# Nanobody substitutions against a DUF2190 family protein

The target is a DUF2190 family protein.

Target sequence: MAKGIFVQEGKALDYYNDGGAAIAYGDVVLMGALLGVAECDIPVGGLGAVSISGVYEMPADTGTAYAQGDALYWDASNKRVTKTSDSNTACGHAAAAKTSSAARALVRIG

Starting nanobody, numbered sequentially along the chain: DVQLVESGGGLVNPGGSLRLSCAASGRTSSPGLMGWFRQAPGKEREFVVAIGRTGRTFDAVSLEGRFTISRDNAKNTVYLQINSLRPEDTAVYYCASVSGIALLLLHPPEGWDYWGQGTLVTVSS

Co-folded model of the target and the binder:
Amino acid sequence: MAKGIFVQEGKALDYYNDGGAAIAYGDVVLMGALLGVAECDIPVGGLGAVSISGVYEMPADTGTAYAQGDALYWDASNKRVTKTSDSNTACGHAAAAKTSSAARALVRIG
Amino acid sequence: DVQLVESGGGLVNPGGSLRLSCAASGRTSSPGLMGWFRQAPGKEREFVVAIGRTGRTFDAVSLEGRFTISRDNAKNTVYLQINSLRPEDTAVYYCASVSGIALLLLHPPEGWDYWGQGTLVTVSS
């Protein structure tokens, strides 16, 4: 079909966790190229909502300042946001500026 | 790094039954969600059924309960029992796995991380 057909609101997805560990409230969840934040604890074998939109305070690399609107990426290895795109998942944009020394950033995911 | 190997395909008469196996191996000790897709000649790969490590199952409704999945976690193997086989069930059956998935991505093949080589099921006409 060449038309968009409404399926559901696009602020969260139902996520089935069958990984080796429980997902905790607030954890970043990667769904291919899509990034979300868990809205609840999700045990192994459980279902739970993962938010794919919103402004979140997230861990961020130090040594780099962000300007409002900068594209940001999730560095899964270091579990923090960065401006470096290489090998990292797009996670949205800086909702506000971040000074170079700050270790947390406001990120609009989505 | 998960390797999936299907077996049990073959030629079967209409109305017959067949049991497919998918054995998982590699660095992971226990793959997460495991499932079956199939691809008939000239058709897109379609979701059949899946089972999680806790036994929770997900079925494609259009298959009318003729496909039953089970799992042996000690062997890292899933089984697909196909009953009341029809000529339209002729397809290559693929095993797939993923450690977690948004339910909207359950049916598209793009939601799954690891794939087997496939096993051919032919239902004679």

All structures here, and every verdict on whether a change helps, harms or leaves binding alone, come from computation rather than measurement.

## F58E

F58E is far inferior to the starting design by the score. In CDR2, F58 packs against target Y16, whereas the variant yields no reliable model of the complex. Glutamate replaces a broad, nonpolar ring with a charge that prefers water, which probably makes it a poor partner for the tyrosine.

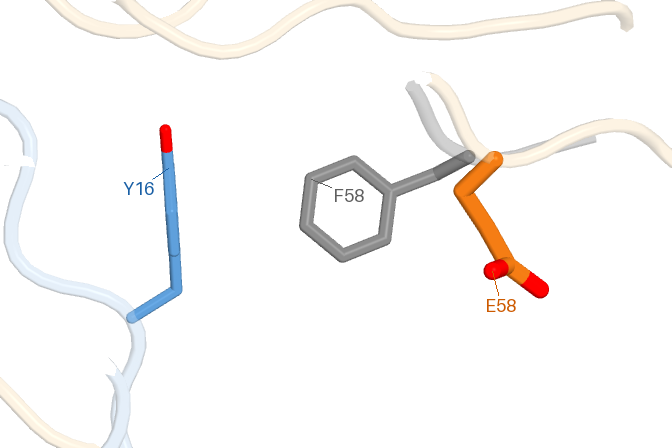
F58E laid onto the earlier pose beside target Y16, with the old side chain gray, the new one orange and target residues blue. Each close-up shows one of several predicted models, with close polar atoms joined by dashes; the text goes by what most predictions agree on, which may be fewer bonds.

## L33Y, T54S, G100T and I101Y

Together these substitutions are expected to reduce affinity sharply, and no convincing pose emerges. In the current lead, L33 of CDR1 packs on target Y16 and hydrogen-bonds through its backbone to target D18, while I101 of CDR3 pairs its backbone with Y16. T54 and G100 only brush the target. Three positions near Y16 gain bulk, so crowding is plausible, but no single substitution can be blamed.

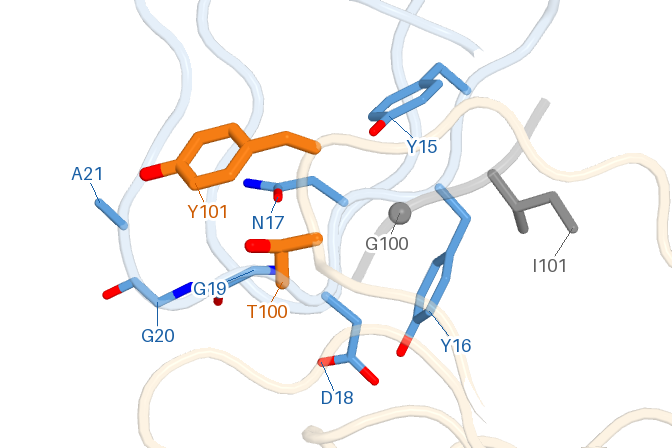
I101Y and G100T laid onto the earlier pose near target Y15 through A21.

## G100M

The score ranks G100M as far inferior, and its placement on the target is uncertain. G100 lies lightly against target Y15, Y16 and D18, between two binder residues that make backbone hydrogen bonds to the target, S99 and I101. Glycine probably permits that close approach, either by lacking a side chain or by adopting backbone angles that other residues resist.

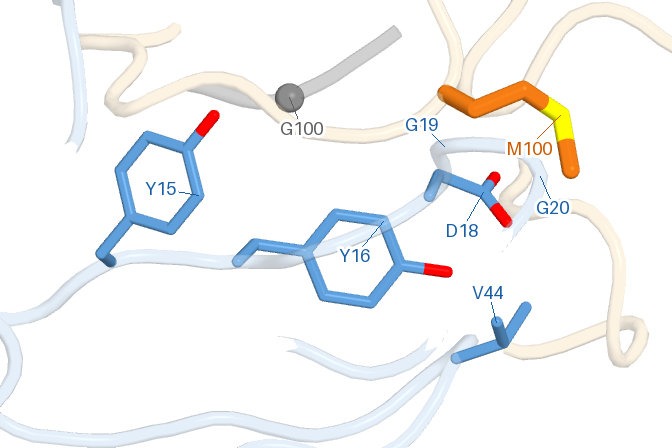
G100M laid onto the earlier pose near target Y15, Y16 and D18.

## L104Y

L104Y is expected to reduce affinity. Like the leucine, the new CDR3 tyrosine packs on target L13, but binder A102 loses its own contact with L13. The larger ring may shift the loop enough to cost a neighbor its packing.

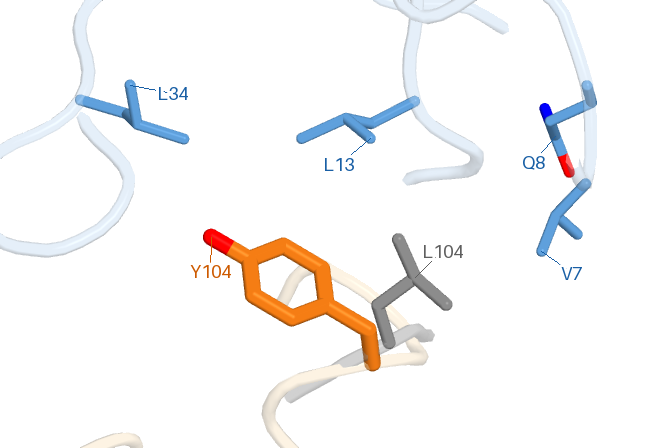
L104Y with target V7, Q8, L13 and L34.

## L33I, I101V, H107Y and G111Y

This variant is far inferior by the score and cannot be positioned with confidence. Binder H107 and G111, both in CDR3, have no steady target contact in the current lead, whereas L33 and I101 both meet target Y16. Isoleucine branches closer to the backbone than leucine, and valine is shorter than isoleucine, so the fit there may suffer. The two new tyrosines could equally disturb the loop.

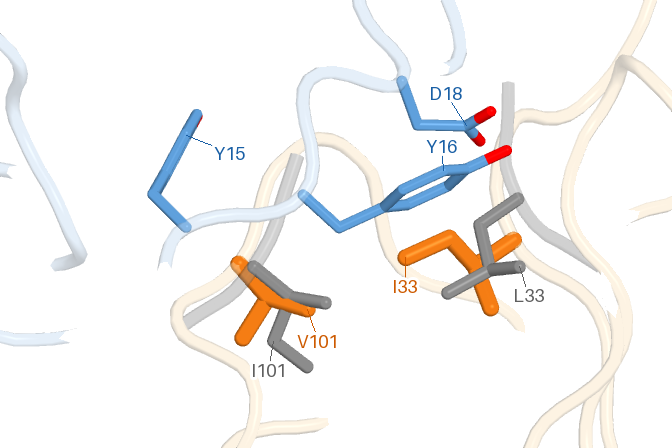
L33I and I101V with target Y15, Y16 and D18.

## G32S, L33A, G52K and I101V

A large reduction in affinity is expected from this set, which leaves the binding pose unresolved. Alanine removes most of the side chain with which L33 packs on target Y16, and valine trims I101. Meanwhile, side chains appear at G32 in CDR1 and G52 in CDR2, both of which graze target D18. Lost packing and added crowding could each contribute.

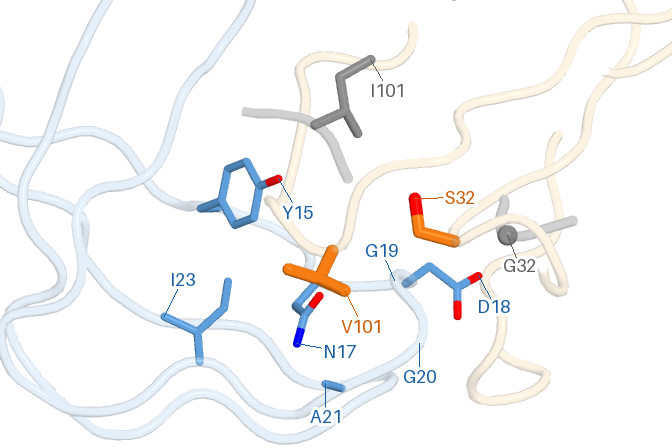
I101V and G32S laid onto the earlier pose near target Y15, N17, D18 and G19.

## G52S

By the score, G52S is far inferior to the current lead, with no dependable pose. G52 makes only faint contact with target Y16 and D18. That a residue as small as serine is so costly suggests either very little room or a CDR2 shape that needs glycine. A position with few contacts is not necessarily free to change.

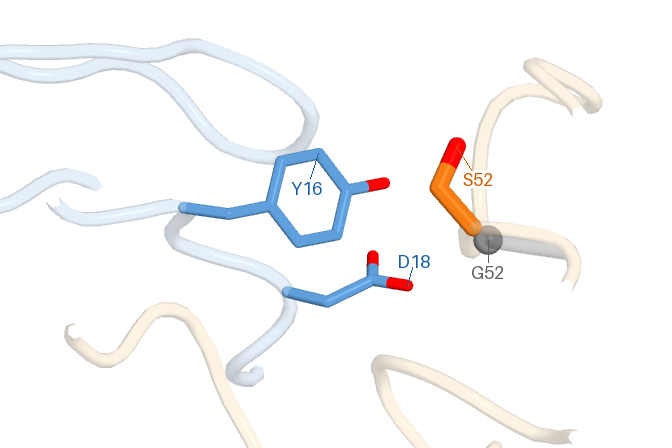
G52S laid onto the earlier pose beside target Y16 and D18.

## G32K, G52W, R56M and G100W

These four substitutions are expected to reduce affinity greatly, and the modelled complex is unreliable. R56 in CDR2 packs on target L47, a role methionine might in principle fill. However, three glycines near target D18 receive large side chains, and two of those positions have already proved sensitive on their own. The result therefore says little about R56M.

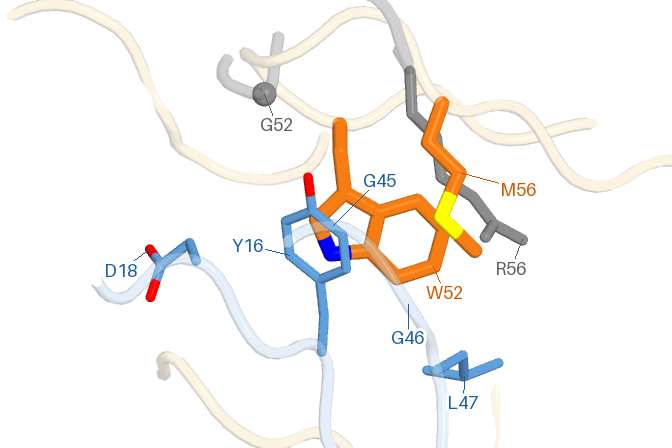
R56M and G52W with target Y16, D18, G45, G46 and L47.

## L103F

L103F proves far inferior by the score, giving no trustworthy pose. L103 in CDR3 pairs its backbone with target D14 and packs on D14 and L47. Phenylalanine is also hydrophobic, but its wider, rigid ring may not fit against these strand residues while the backbone pairing holds.

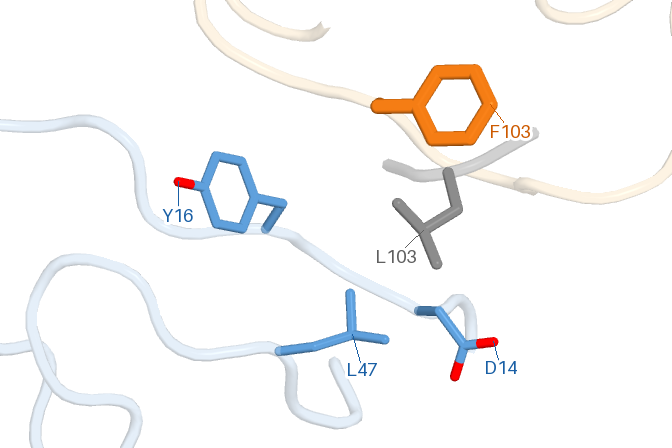
L103F with target D14, Y16 and L47.

## G32R, L33M, R53Y and S99N

Expected affinity falls steeply with this combination, and no clear binding mode remains. All four original residues touch target D18. R53 in CDR2 forms a salt bridge and hydrogen bonds with it and also packs on target V44, while S99 pairs its backbone with target D18 and G19. Tyrosine cannot keep the salt bridge, and arginine adds considerable bulk at position 32, but their effects cannot be separated from the others.

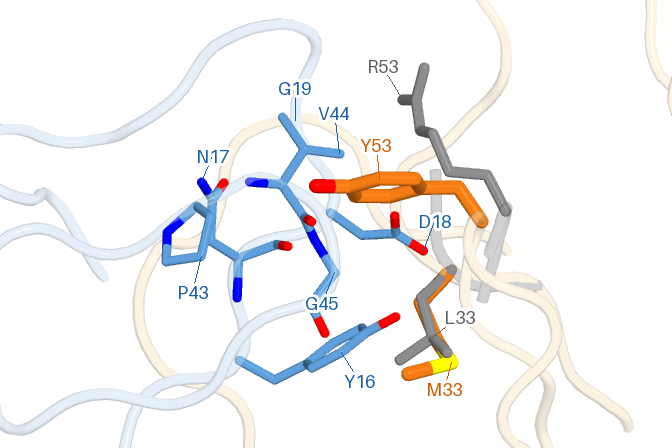
R53Y and L33M laid onto the earlier pose near target Y16, D18 and V44.

## G32L

On its own, G32L is far inferior by the score and lacks a credible pose. G32 only skims target D18, and leucine may crowd that residue or distort CDR1. Either explanation is consistent with the earlier variants carrying serine, lysine or arginine here.

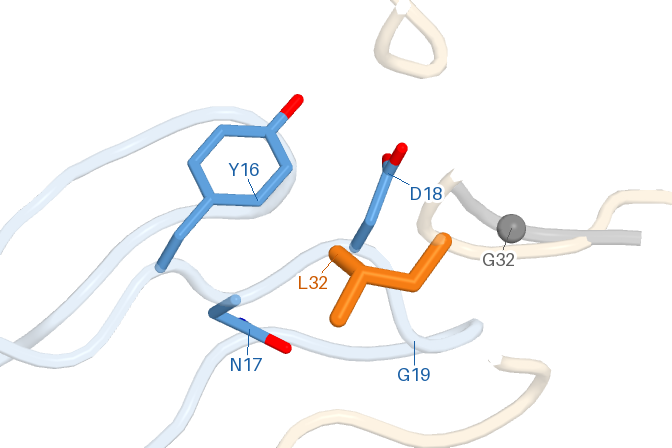
G32L laid onto the earlier pose near target Y16, N17, D18 and G19.

## R53T

R53T is expected to enhance affinity and becomes the current lead. The salt bridge to target D18 and the packing on target V44 disappear. Threonine keeps the backbone hydrogen bond and packing with D18 and makes a further hydrogen bond to it, while binder R56 gains one to the backbone of target G45.

A short hydroxyl side chain may serve this aspartate at less cost than ordering a long, flexible arginine. Charge pairing at this position is evidently not required in the models.

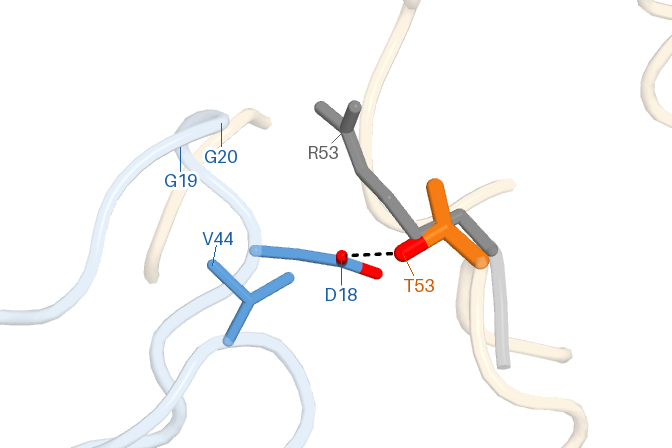
R53T with target D18, G19, G20 and V44.

## P108R

Added to R53T, P108R is superior by the score and is carried forward. Neither proline nor arginine at this CDR3 position touches the target steadily, and binder R56 loses packing on target Y16 and its hydrogen bond to target G45. The contacts do not explain the gain, although a change in loop flexibility or overall charge is possible.

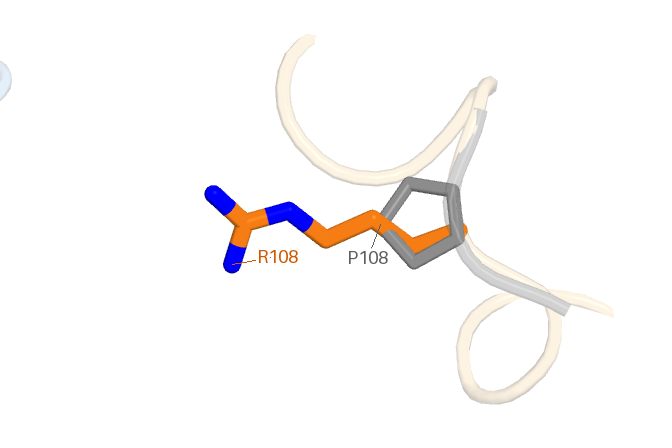
P108R, with no target residue close enough to be drawn.

## T54Q

T54Q is expected to leave affinity about unchanged, so it is not kept. Where threonine only grazes target V44 and G45, the longer glutamine packs on both, and binder R56 recovers its contacts with target Y16 and G45. The extra contacts bring no net benefit, perhaps because restraining a flexible, polar side chain offsets them.

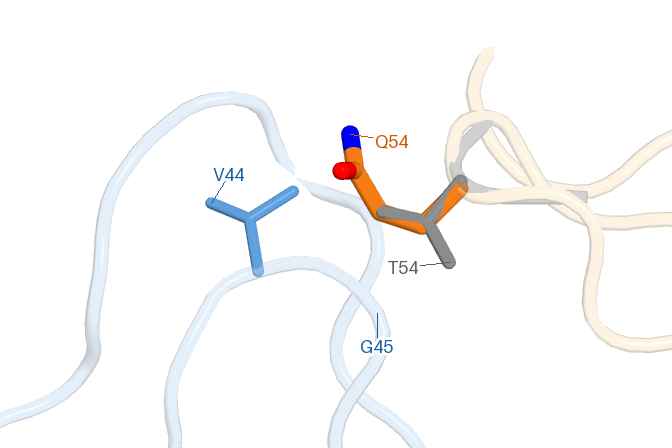
T54Q beside target V44 and G45.

## G100L

G100L is far inferior to the current lead, which carries R53T and P108R, and the score comes with no secure pose. Leucine, like methionine, adds bulk where glycine lies close to target Y15, Y16 and D18. Two separate single substitutions now suggest that this stretch of CDR3 needs glycine's small size or flexibility.

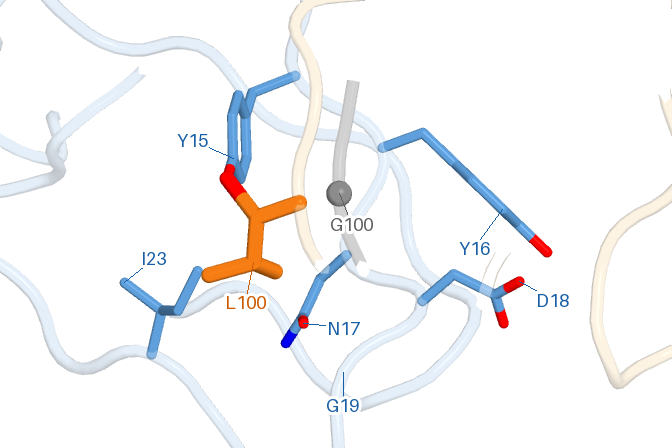
G100L with target Y15 through G19 and I23.

## L33F, F58R, S99R and I101K

This set is expected to reduce affinity severely, and the binder finds no well-defined position. In the current lead, L33, F58 and I101 all pack on target Y16, while S99 pairs with the backbone of target D18 and G19. Enlarging one of the tyrosine's partners and charging the other two probably disrupts its nonpolar surroundings, though S99R may also contribute.

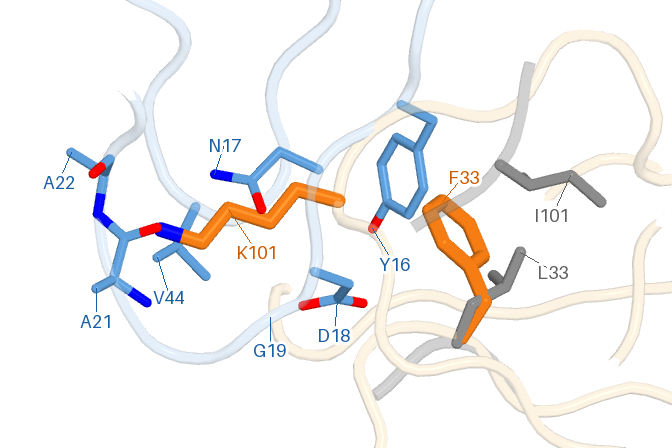
I101K and L33F laid onto the earlier pose near target Y16, N17, D18 and G19.

## T54Q, A102I, E110D and G111Q

This variant is superior by the score, and all four substitutions enter the current lead. Q54 again packs on target V44 and G45, and binder R56 regains packing on target Y16. In CDR3, A102 packs on target L13, whereas I102 reaches target M31 as well. Binder L104 shifts from L13 to target V7. Positions 110 and 111 make no steady target contact before or after.

Since T54Q alone is neutral, better hydrophobic coverage by I102 is an attractive explanation, but no variant isolates it.

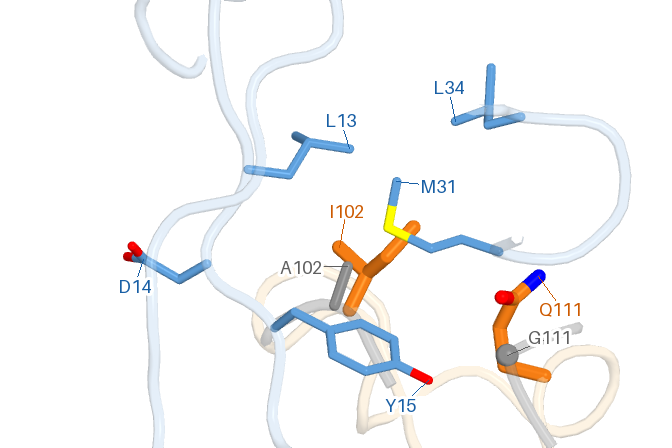
A102I and G111Q with target L13, D14, Y15, M31 and L34.

## S99N

With S99N, the score is essentially level, and the current lead keeps serine. Asparagine preserves the backbone hydrogen bonds to target D18 and G19 and adds packing on G19. The tolerance probably reflects an interaction made mainly by the backbone. It also suggests that S99N was not the main liability in its earlier combination, although the background has since changed.

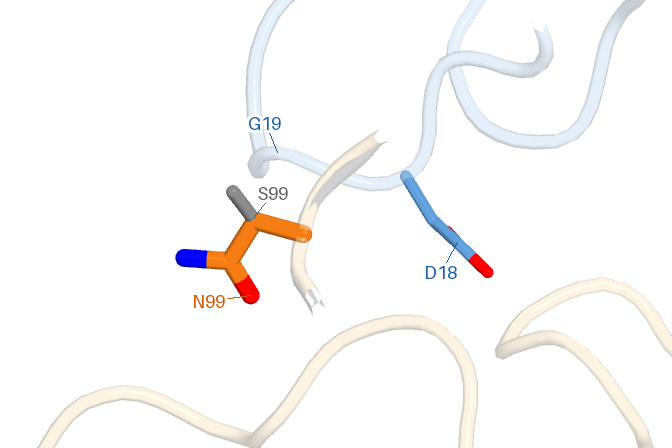
S99N beside target D18 and G19.

## What the predictions favor

The best design carries R53T, T54Q, A102I, P108R, E110D and G111Q. It is far superior to the start by the score, and its interface is predicted with confidence.

Final sequence: DVQLVESGGGLVNPGGSLRLSCAASGRTSSPGLMGWFRQAPGKEREFVVAIGTQGRTFDAVSLEGRFTISRDNAKNTVYLQINSLRPEDTAVYYCASVSGIILLLLHRPDQWDYWGQGTLVTVSS

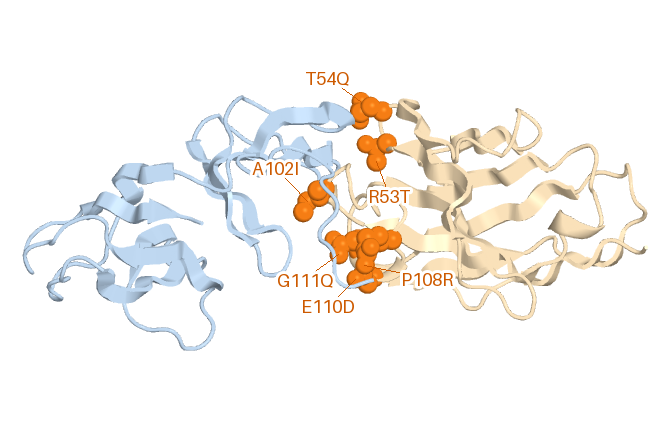
The whole final complex, with the target pale blue, the binder pale orange and side chains that differ from the start as orange spheres.

The predictions favor a CDR3 that pairs its backbone with the target's strand and adjoining loop: binder L103 with D14, I101 with Y16, and serine or asparagine at 99 with D18 and G19. Target Y16 is best surrounded by nonpolar surfaces from L33, F58 and I101, with R56 alongside, also reaching target L47 and G45. Of these four, only F58 is tested alone.

At target D18, a short hydrogen-bonding threonine at binder position 53 is preferred to arginine. Aliphatic side chains suit the hydrophobic contacts, with I102 on target L13 and M31, L103 on target L47, and L104 on target V7. Position 54 accepts threonine or glutamine, and arginine is favored over proline at 108 without a contact to explain it.

The changes to avoid are replacing the glycines at binder positions 32, 52 and 100, putting an acidic residue at 58, and exchanging the leucines at 103 and 104 for aromatic rings.